# Reading a Sheet of Phenylalanines: A Minibinder Design Run

Let's begin with a single phenylalanine. It sits on a β-strand of the target, its ring available to a partner, with two more phenylalanines on strands close by. That greasy patch, ringed by charged and polar residues, is where our binder lands.

The target is the T9SS type A sorting domain-containing protein from Candidatus Poseidoniales, and the binder is a 94-residue helical minibinder. Every structure and every binding outcome in this talk is computed; nothing here has been measured.

Target sequence: MQNTNYLNILENEDHTPSEYSLLPAYPNPFNGLVNIPFAVPYQTNSKIIIFNVIGQKVNEISIEHFGTGKHTINWNGENELGHDVGSGIYFAQLDIEGARDFQKLVYLK

Starting binder: DENLFENMLEEIFKSGLSPEAVQKLLDFLLDVLEDVDSVEEALEVAKHWRKLLRKYRKKYKKKTGDEKAEEVFEAIERFLDKIIEKLEEELKKQ

Structure prediction before any mutation:
């Protein structure tokens, strides 16, 4: 009757993070769409920036509209102009009020 | 504007130049260079990071005059120099 409900209850009690963080992206490697989970302790001016392997910005995703908790955005391997960036190594950076966290993304079309 | 490598260097500075933060950067650099598809690409990436590090060192030294930070960043640059030299030797063998 309630084994899934108990797991959800435990996760809900633990859904209020004390720090900003990126969580492991999945699937990784990815061939079309990668999910980038993150946690915010409160809503603030924040973003996730996608960089290529030499550190150049490829895309930027505002997350300032997310409130307290764990959330997920996704990335489809496209730059801000909608063009495919190509197979390679990329990085997601969570950037909140000068605090930063990073995750490596491996794009394999 | 914003560059990932410069952001990572800033994190080392924020850490008080901790050996752990420096080691994390070095491990990151090696991990990326192992994952790129070719020695040619690895060399291009390493040279670009060295260029960014040199630019960051000039900016930081001008702003702060912190000799200990300069010594740490110089050590990171020597690490990149050695990697670049090794990659250039590998290209000659191809």
């Amino acid at each position: 009757m309630q084994n899934t409900n108990y797991l959800n209850i435990l996760e809900n009690e633990d859904h209020t993070p004390s720090e900003y963080s990126l969580l492991p992206a999945y699937p990784n490697p990815f061939n079309g769409l990668v999910n980038i989970p993150f946690a915010v302790p409160y809503q603030t001016n924040s973003k996730i920036i996608i960089f290529n392997v030499i550190g150049q910005k490829v895309n930027e995703i505002s997350i300032e509209h997310f409130g307290t908790g764990k959330h997920t955005i996704n990335w489809n391997g496209e730059n801000e102009l909608g063009h495919d960036v190509g197979s390679g190594i990329y990085f997601a950076q969570l950037d909140i009020e000068g605090a930063r966290d990073f995750q490596k993304l491996v794009y394999l079309k | 504007d914003e560059n990932l490598f410069e952001n990572m260097l800033e994190e080392i500075f924020k850490s008080g130049l901790s050996p752990e933060a420096v080691q994390k950067l070095l491990d990151f650099l090696l991990d990326v260079l192992e994952d790129v598809d070719s020695v040619e690409e690895a060399l291009e990436v390493a040279k670009h990071w060295r260029k960014l590090l040199r630019k960051y060192r000039k900016k930081y030294k001008k702003k702060t005059g912190d000799e200990k930070a300069e010594e740490v960043f110089e050590a990171i640059e020597r690490f990149l120099d050695k990697i670049i030299e090794k990659l250039e030797e590998e290209l000659k063998k191809q």

That first phenylalanine is Phe91, and its companions are Phe51 and Phe102. In the starting model, the binder's Leu4 touches all three, while Phe28 and Val32 reach Phe91. Around this patch, the binder's Glu10 and Glu11 form salt bridges with the target's Arg100, and its Asp31 and Asp35 do the same with Lys104. At the far edge, binder residues Val45, His48 and Trp49 meet the target loop at Val53 and Ile54.

In each round, mutations are made on the best design so far, which I call the reference. Try to guess each result as the mutations are named.

## Round 1: E10D and V32M

The mutations are E10D on the binder's first helix and V32M on its second. The pair ranks worse, so the starting design remains the reference. Before the change, Glu10 pairs with the target's Arg100 and Val32 rests against Phe91. Afterwards the prediction offers no trustworthy pose, so the new contacts can't be read. Methionine is longer than valine and may crowd Phe91, but with two mutations together the blame can't be assigned.

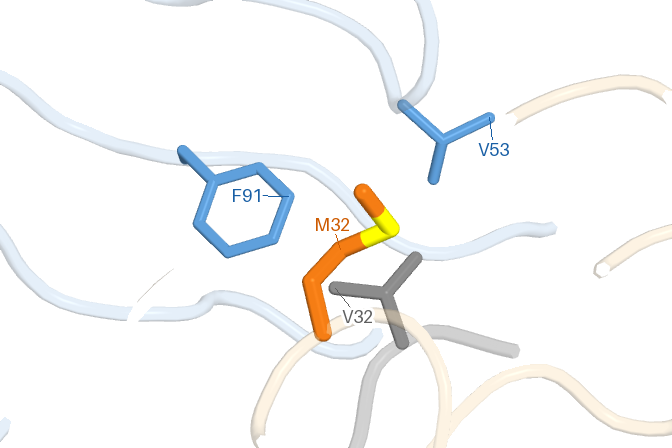
Close-up of V32M, with the old side chain in gray, the new one in orange and target residues Val53 and Phe91 in blue. Only one of the repeated predictions is pictured each time, with dashes for its possible hydrogen bonds; a bond that most other predictions lack is treated as absent in the text.

## Round 2: D27N and V32A

Both mutations, D27N and V32A, lie on the second helix. The design ranks better and becomes the new reference, carrying both. Residue 27 has no steady contact with the target before or after. Ala32 still touches Phe91, as Val32 did, and Glu11 now also reaches Phe102. Perhaps the smaller alanine lets the helix sit more comfortably against Phe91, though D27N came along too and could contribute.

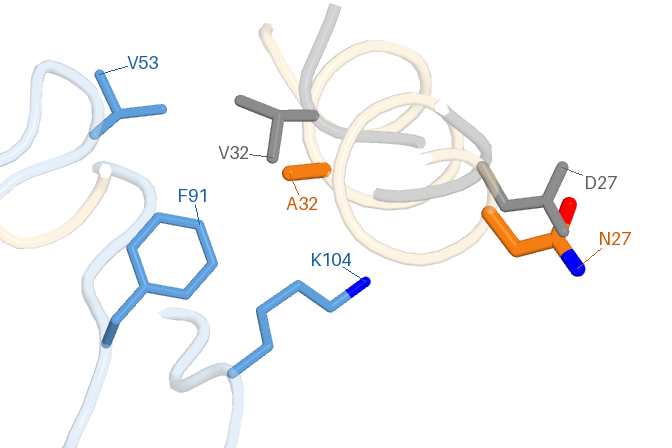
Close-up of V32A and D27N, with target residues Val53, Phe91 and Lys104.

## Round 3: L4N, D35N and V36I

Now L4N on helix one, D35N on helix two and V36I in the loop that follows. This triple ranks far worse, and the reference holds. Leu4 had been touching Phe51, Gly55, Phe91 and Phe102, with a backbone-to-backbone hydrogen bond to Gly55. Asp35 had a salt bridge with Lys104, and Val36 only grazed Ile89. The new pose is too uncertain to interpret. A polar asparagine among phenylalanines is a plausible culprit, but the round doesn't isolate it.

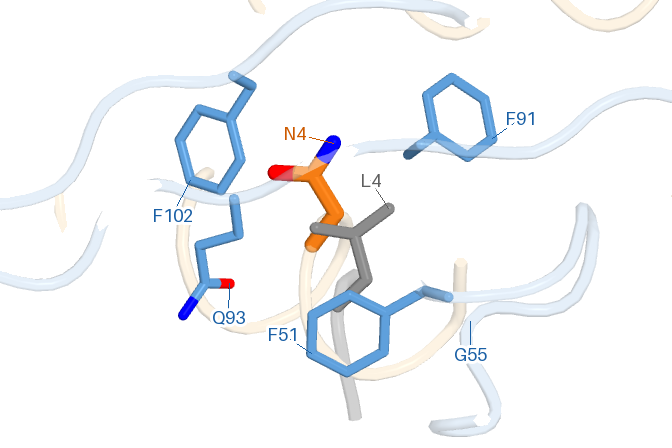
Close-up of L4N, laid onto the earlier design's pose, with target residues Phe51, Gly55, Phe91, Gln93 and Phe102.

## Round 4: E20R

A single mutation this time: E20R, near the start of helix two. It ranks better, and Arg20 joins the reference. Yet neither the old glutamate nor the new arginine holds a steady contact with the target. The one recorded gain is elsewhere: the backbone of the binder's Asp31 now hydrogen-bonds to Lys104. The contacts don't explain how a charge reversal at residue 20 would bring that about, so we leave the cause open.

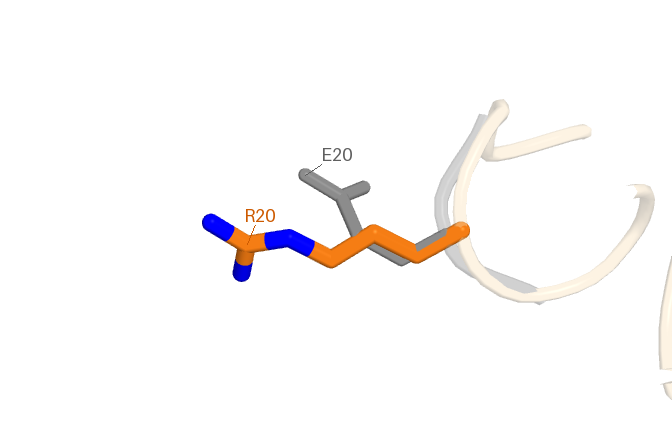
Close-up of E20R, where no target residue is close enough to be drawn.

## Round 5: N3T, L4V and F28L

Two neighbors at the binder's front end change, N3T and L4V, along with F28L on helix two. The result ranks far worse, and the reference stays. Asn3 had used its side chain to hydrogen-bond to the backbone of Gly55; Leu4 covered the phenylalanine patch; Phe28 touched Phe91, Phe102 and Gln103. No reliable pose replaces these. Threonine lacks asparagine's amide and may not hold Gly55 in the same way, but that is one suspect among three.

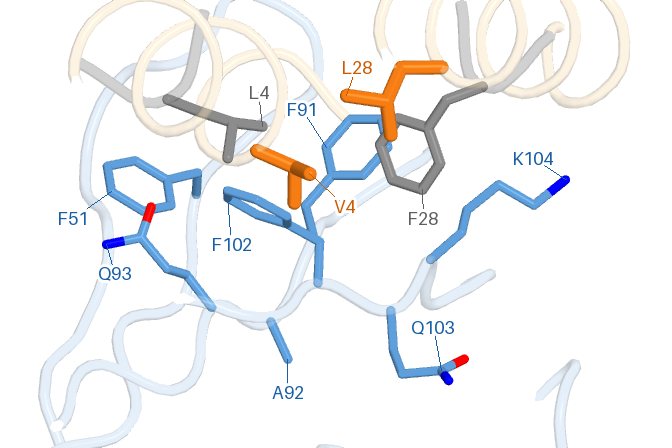
Close-up of L4V and F28L, laid onto the earlier design's pose, with target residues Phe51, Phe91, Ala92, Gln93, Phe102, Gln103 and Lys104.

## Round 6: N7H, F28D and D31E

The mutations are N7H on helix one, then F28D and D31E on helix two. Together they rank far worse, so none is kept. In the reference, Asn7 hydrogen-bonds to Gln93 and Arg100, Phe28 lies against Phe91 and Phe102, and Asp31 engages Lys104 through both a salt bridge and its backbone. The mutant's pose can't be trusted. Placing a charged aspartate where a ring had met two phenylalanines looks costly, though the other two changes may share the damage.

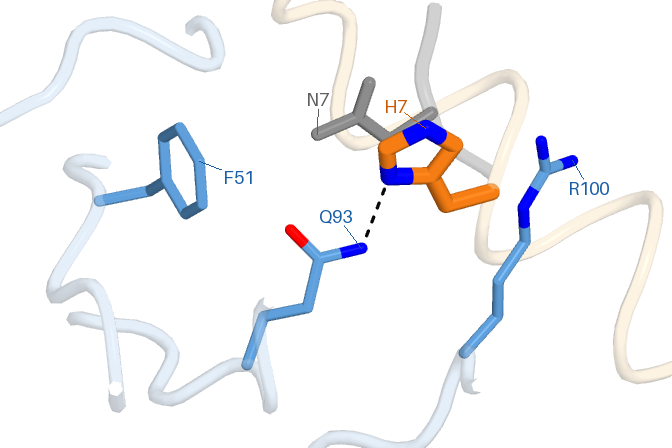
Close-up of N7H, with target residues Phe51, Gln93 and Arg100.

## Round 7: E2Y and F28L

Here we have E2Y in the loop before helix one, and F28L again. This pair ranks far worse, and the reference is unchanged. Glu2 had hydrogen-bonded to Gln93 and paired with Arg100, despite sitting uncomfortably near the like-charged Asp95. Its replacement comes without a dependable pose. Tyrosine gives up the negative charge that suited Arg100, which may matter, but F28L is entangled in the same result.

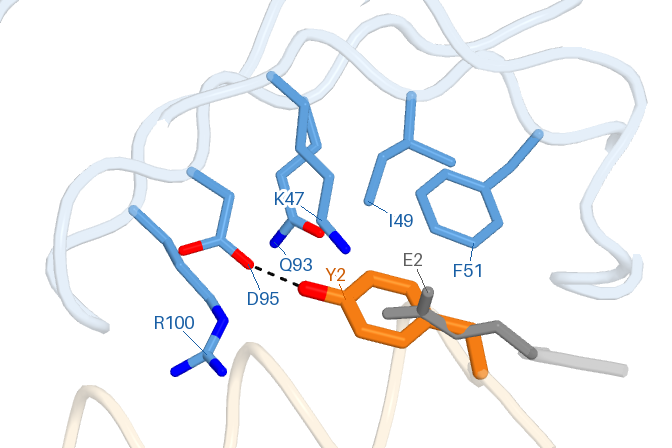
Close-up of E2Y, with target residues Lys47, Ile49, Phe51, Gln93, Asp95 and Arg100.

## Round 8: L4M, N7S and E11D

All three mutations fall on helix one: L4M, N7S and E11D. The design ranks far worse, and the reference carries on. Leu4 had covered the phenylalanines, Asn7 had hydrogen-bonded to Gln93 and Arg100, and Glu11 had touched Phe102 while pairing with Arg100. The model can't place the mutant convincingly. Serine is shorter than asparagine and may fail to reach both polar partners, but each mutation alters a contacting residue, so the cause stays shared.

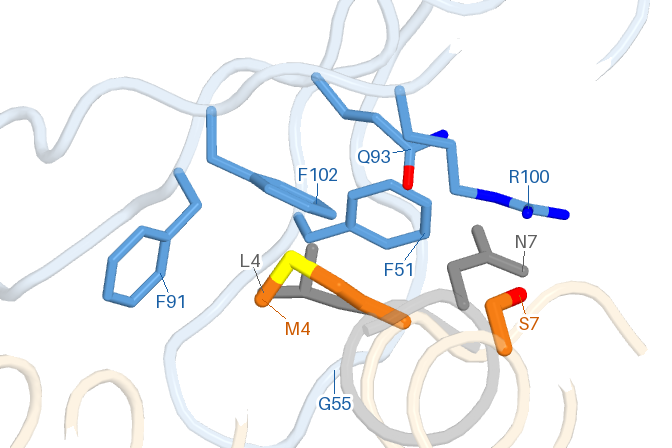
Close-up of L4M and N7S, with target residues Phe51, Gly55, Phe91, Gln93, Arg100 and Phe102.

## Round 9: L4A, E11S and R78K

Helix one changes at L4A and E11S, and helix four at R78K. The trio ranks far worse and is dropped. Residue 78 had no steady contact to lose, whereas Leu4 and Glu11 were both working at the interface, on the phenylalanine patch and Arg100. Again there is no pose to rely on. Alanine offers much less greasy surface than leucine, a likely weakness at position 4, though the round doesn't separate it from E11S.

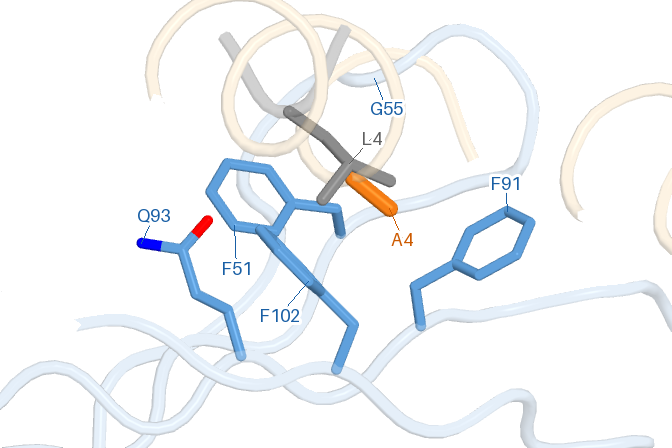
Close-up of L4A, laid onto the earlier design's pose, with target residues Phe51, Gly55, Phe91, Gln93 and Phe102.

## Round 10: L4V, E11W and V36L

L4V returns, now with E11W on the same helix and V36L in the loop after helix two. This combination ranks better and becomes the reference with all three mutations. Val4 keeps every contact Leu4 had, including the backbone bond to Gly55. Trp11 gives up the salt bridge with Arg100 and instead touches Ile9 and Ala99. Leu36 settles against Ile89, and Trp49 gains Phe91. Some polar contacts vanish: Glu2 to Gln93, Asn7 to Arg100, and the Asp31 backbone to Lys104. The added greasy surface may outweigh those losses, but the three mutations can't be ranked among themselves.

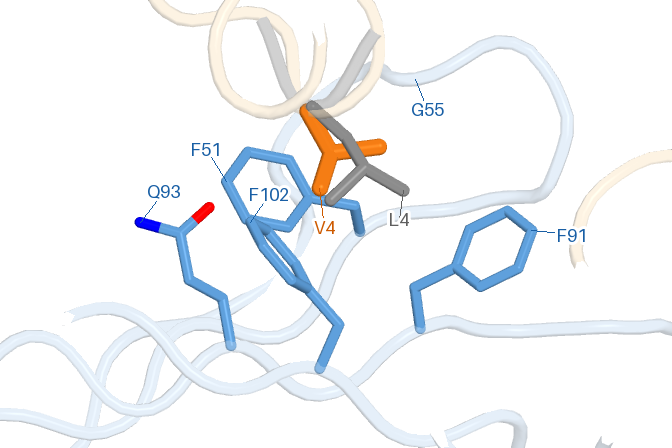
Close-up of L4V, with the old binder laid onto the new pose, and target residues Phe51, Gly55, Phe91, Gln93 and Phe102.

## Round 11: E6A, K14A and F28L

E6A and K14A sit on helix one, and F28L makes another appearance on helix two. The design ranks better, and all three mutations enter the reference. Residues 6 and 14 have no steady target contact before or after. Phe28 had touched Asn5, Tyr6, Leu7, Phe91, Phe102, Gln103 and Lys104; Leu28 keeps only Phe91, Gln103 and Lys104. The whole pose shifts, though, and Lys24 gains a salt bridge with Asp101 while His48 hydrogen-bonds to the backbone of Ile54. The contacts don't single out a cause.

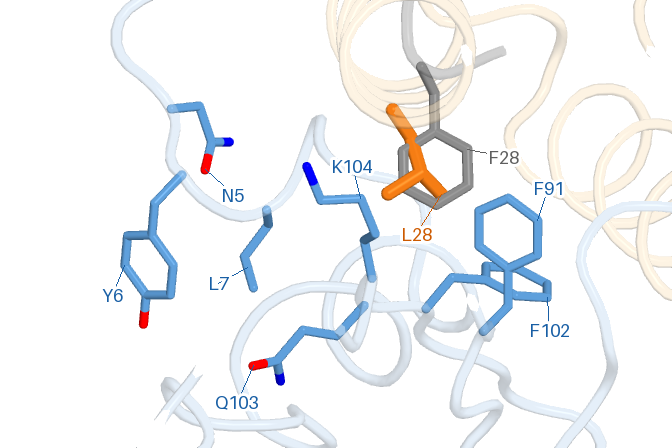
Close-up of F28L, with target residues Asn5, Tyr6, Leu7, Phe91, Phe102, Gln103 and Lys104.

## Round 12: H48V

One mutation, H48V, on helix three. It ranks level with the reference, which therefore keeps its histidine. His48 touches Ile54 and hydrogen-bonds to its backbone; Val48 keeps the touch and loses the bond. Valine's greasy fit against isoleucine may make up for the missing hydrogen bond. Since nothing else changes, this is a clean comparison.

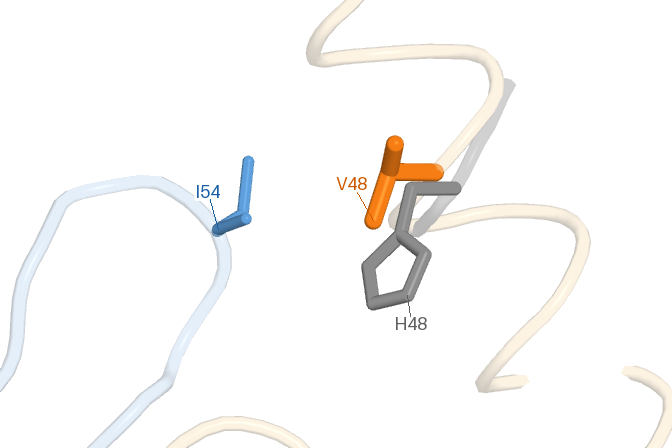
Close-up of H48V, with target residue Ile54.

## Round 13: N7E, L36W and V45F

Next come N7E on helix one, L36W in the loop and V45F on helix three. They rank far worse, and the reference stands. Asn7 had hydrogen-bonded to Gln93 through its side chain and to Arg100 through its backbone. Leu36 and Val45 had both been touching Val53. The mutant has no pose worth interpreting. Two bulky aromatic rings may crowd the space around Val53, but N7E could be equally responsible.

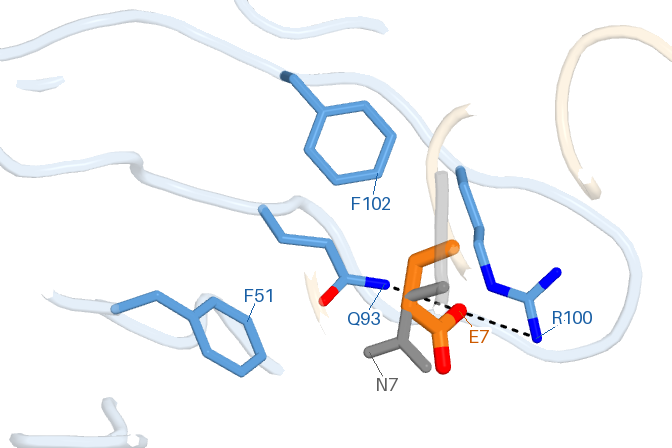
Close-up of N7E, with target residues Phe51, Gln93, Arg100 and Phe102.

## Round 14: K24F, D31S and T64E

K24F and D31S are on helix two, and T64E is on helix three. The design ranks better, and the reference takes on all three. Phe24 trades the salt bridge with Asp101 for contact with Phe102. Ser31 keeps the backbone hydrogen bond to Lys104 and adds one from its side chain. Residue 64 touches nothing on the target in either form, while Asn7 loses its contact with Phe102. An aromatic side chain suits a phenylalanine neighbor, so K24F plausibly helps, but D31S may as well.

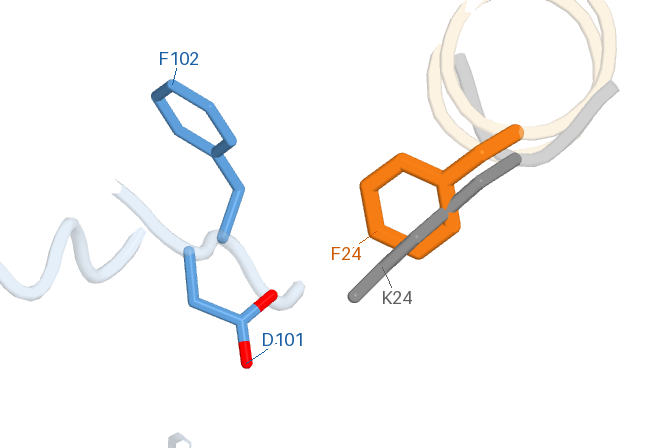
Close-up of K24F, with target residues Asp101 and Phe102.

## Round 15: V72A and D81N

Both mutations, V72A and D81N, are on helix four. The design ranks about even with the reference, so neither is adopted. The pose shifts somewhat, yet these positions have no steady contact with the target in either version. With no direct role at the interface, a flat result is unsurprising.

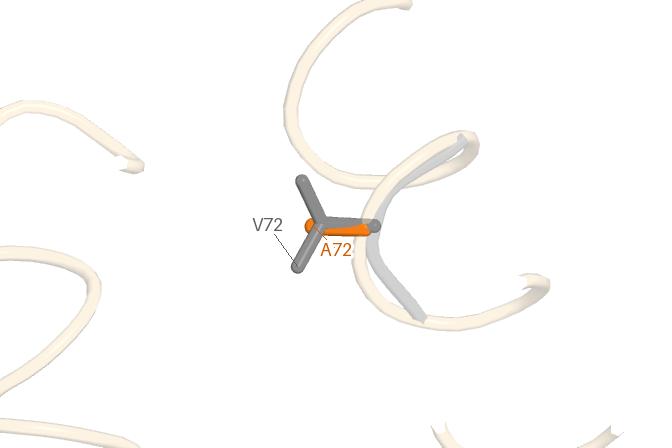
Close-up of V72A, with the old binder laid onto the new pose and no target residue close enough to be drawn.

## Round 16: K92A

K92A lies near the end of helix four. It ranks about the same, and Lys92 stays in the reference. Neither lysine nor alanine steadily touches the target, so losing the positive charge here appears to matter little to predicted binding.

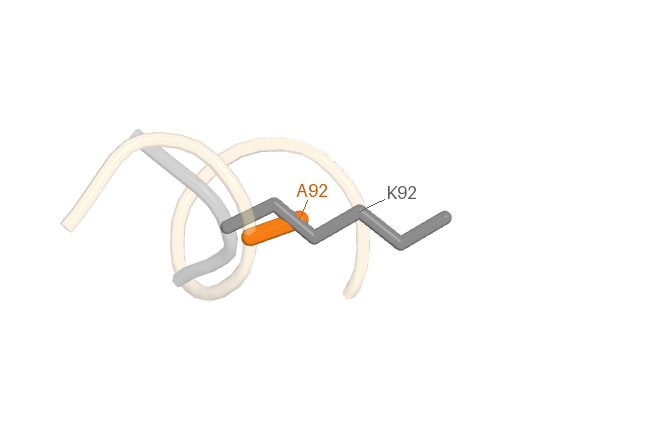
Close-up of K92A, where no target residue is close enough to be drawn.

## Round 17: N3R, S31L and L36E

The mutations are N3R in the front loop, S31L on helix two and L36E in the loop after it. They rank far worse together, and the reference is untouched. Asn3 had hydrogen-bonded to the backbones of Ile54 and Gly55, Ser31 had bonded to Lys104, and Leu36 had rested on Val53 and Ile89. No credible arrangement takes their place. A charged glutamate is a poor match for that valine and isoleucine, though the other two mutations also disturb working contacts.

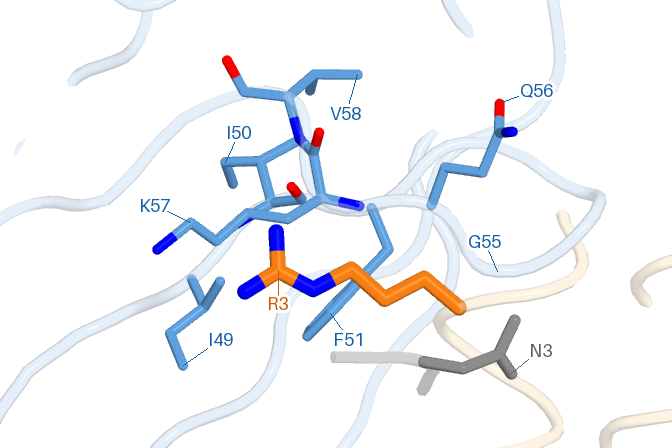
Close-up of N3R, laid onto the earlier design's pose, with target residues Ile49, Ile50, Phe51, Gly55, Gln56, Lys57 and Val58.

## Round 18: V39P

V39P falls on helix three. It ranks on a par with the reference, and Val39 is retained. The residue has no steady target contact in either form. Proline often disturbs helices, but the prediction shows no penalty here, and the contacts can't tell us why.

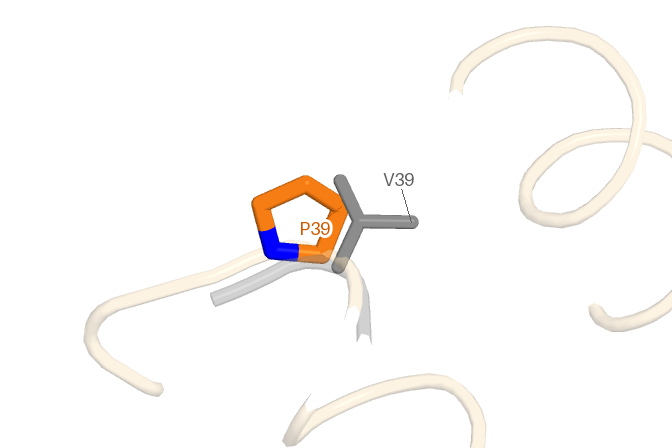
Close-up of V39P, where no target residue is close enough to be drawn.

## The design that stands

The best design overall is the reference set in round 14, and it ranks far better than the start. It carries L4V, E6A, E11W, K14A, E20R, K24F, D27N, F28L, D31S, V32A, V36L and T64E. In its modelled complex, Trp11 now touches Arg100 and Phe102 and hydrogen-bonds to the backbone of Arg100.

Final binder: DENVFANMLEWIFASGLSPRAVQFLLNLLLSALEDLDSVEEALEVAKHWRKLLRKYRKKYKKKEGDEKAEEVFEAIERFLDKIIEKLEEELKKQ

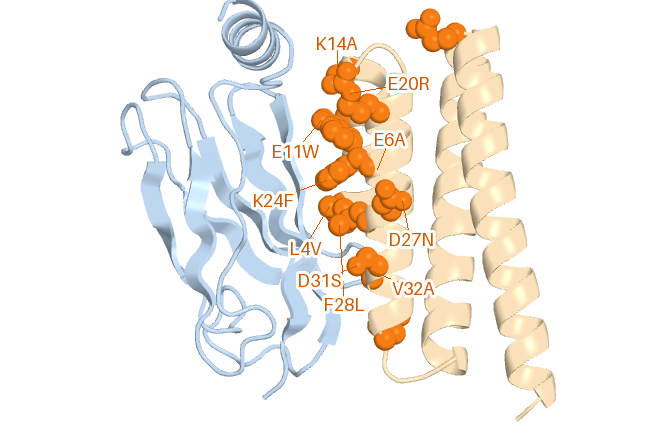
The whole final complex, with the target in pale blue, the binder in pale orange and the side chains that differ from the start shown as orange spheres.

## What this target wants from a binder

The predictions favor a greasy center. Binder position 4 faces Phe51, Phe91 and Phe102, and leucine or valine can serve there; asparagine, methionine and alanine appear only in designs that rank far worse, always with other mutations. Leucine at 28 and alanine at 32 suit Phe91 in the final model, while phenylalanine at 24 and tryptophan at 11 cover Phe102. F28L also shows that company matters: it appears in two failed combinations and then in a successful one.

Around that center, the polar contacts look worth keeping. Asparagine at 3 holds the loop backbone at Ile54 and Gly55, and asparagine at 7 serves Gln93 and Arg100; every replacement tried at either position ranks far worse, though never alone. Glutamate at 10 pairs with Arg100, aspartate at 35 pairs with Lys104, and serine at 31 hydrogen-bonds to Lys104. Changes at 10 and 35 were tried only in company, so their individual value remains likely rather than shown.

At the edge, a medium-sized greasy residue fits best: leucine at 36 against Val53 and Ile89, and valine at 45 against Val53. Large rings at both, or a charge at 36, are best avoided on present evidence. Position 48 is more forgiving, since histidine and valine rank alike.

Finally, distance from the interface is no guarantee of silence. Changes at 39 and 92 are neutral alone, and those at 72 and 81 are neutral together, yet E20R alone improves the predicted ranking without touching the target. So the predictions favor protecting the contacts first, then testing remote positions one at a time.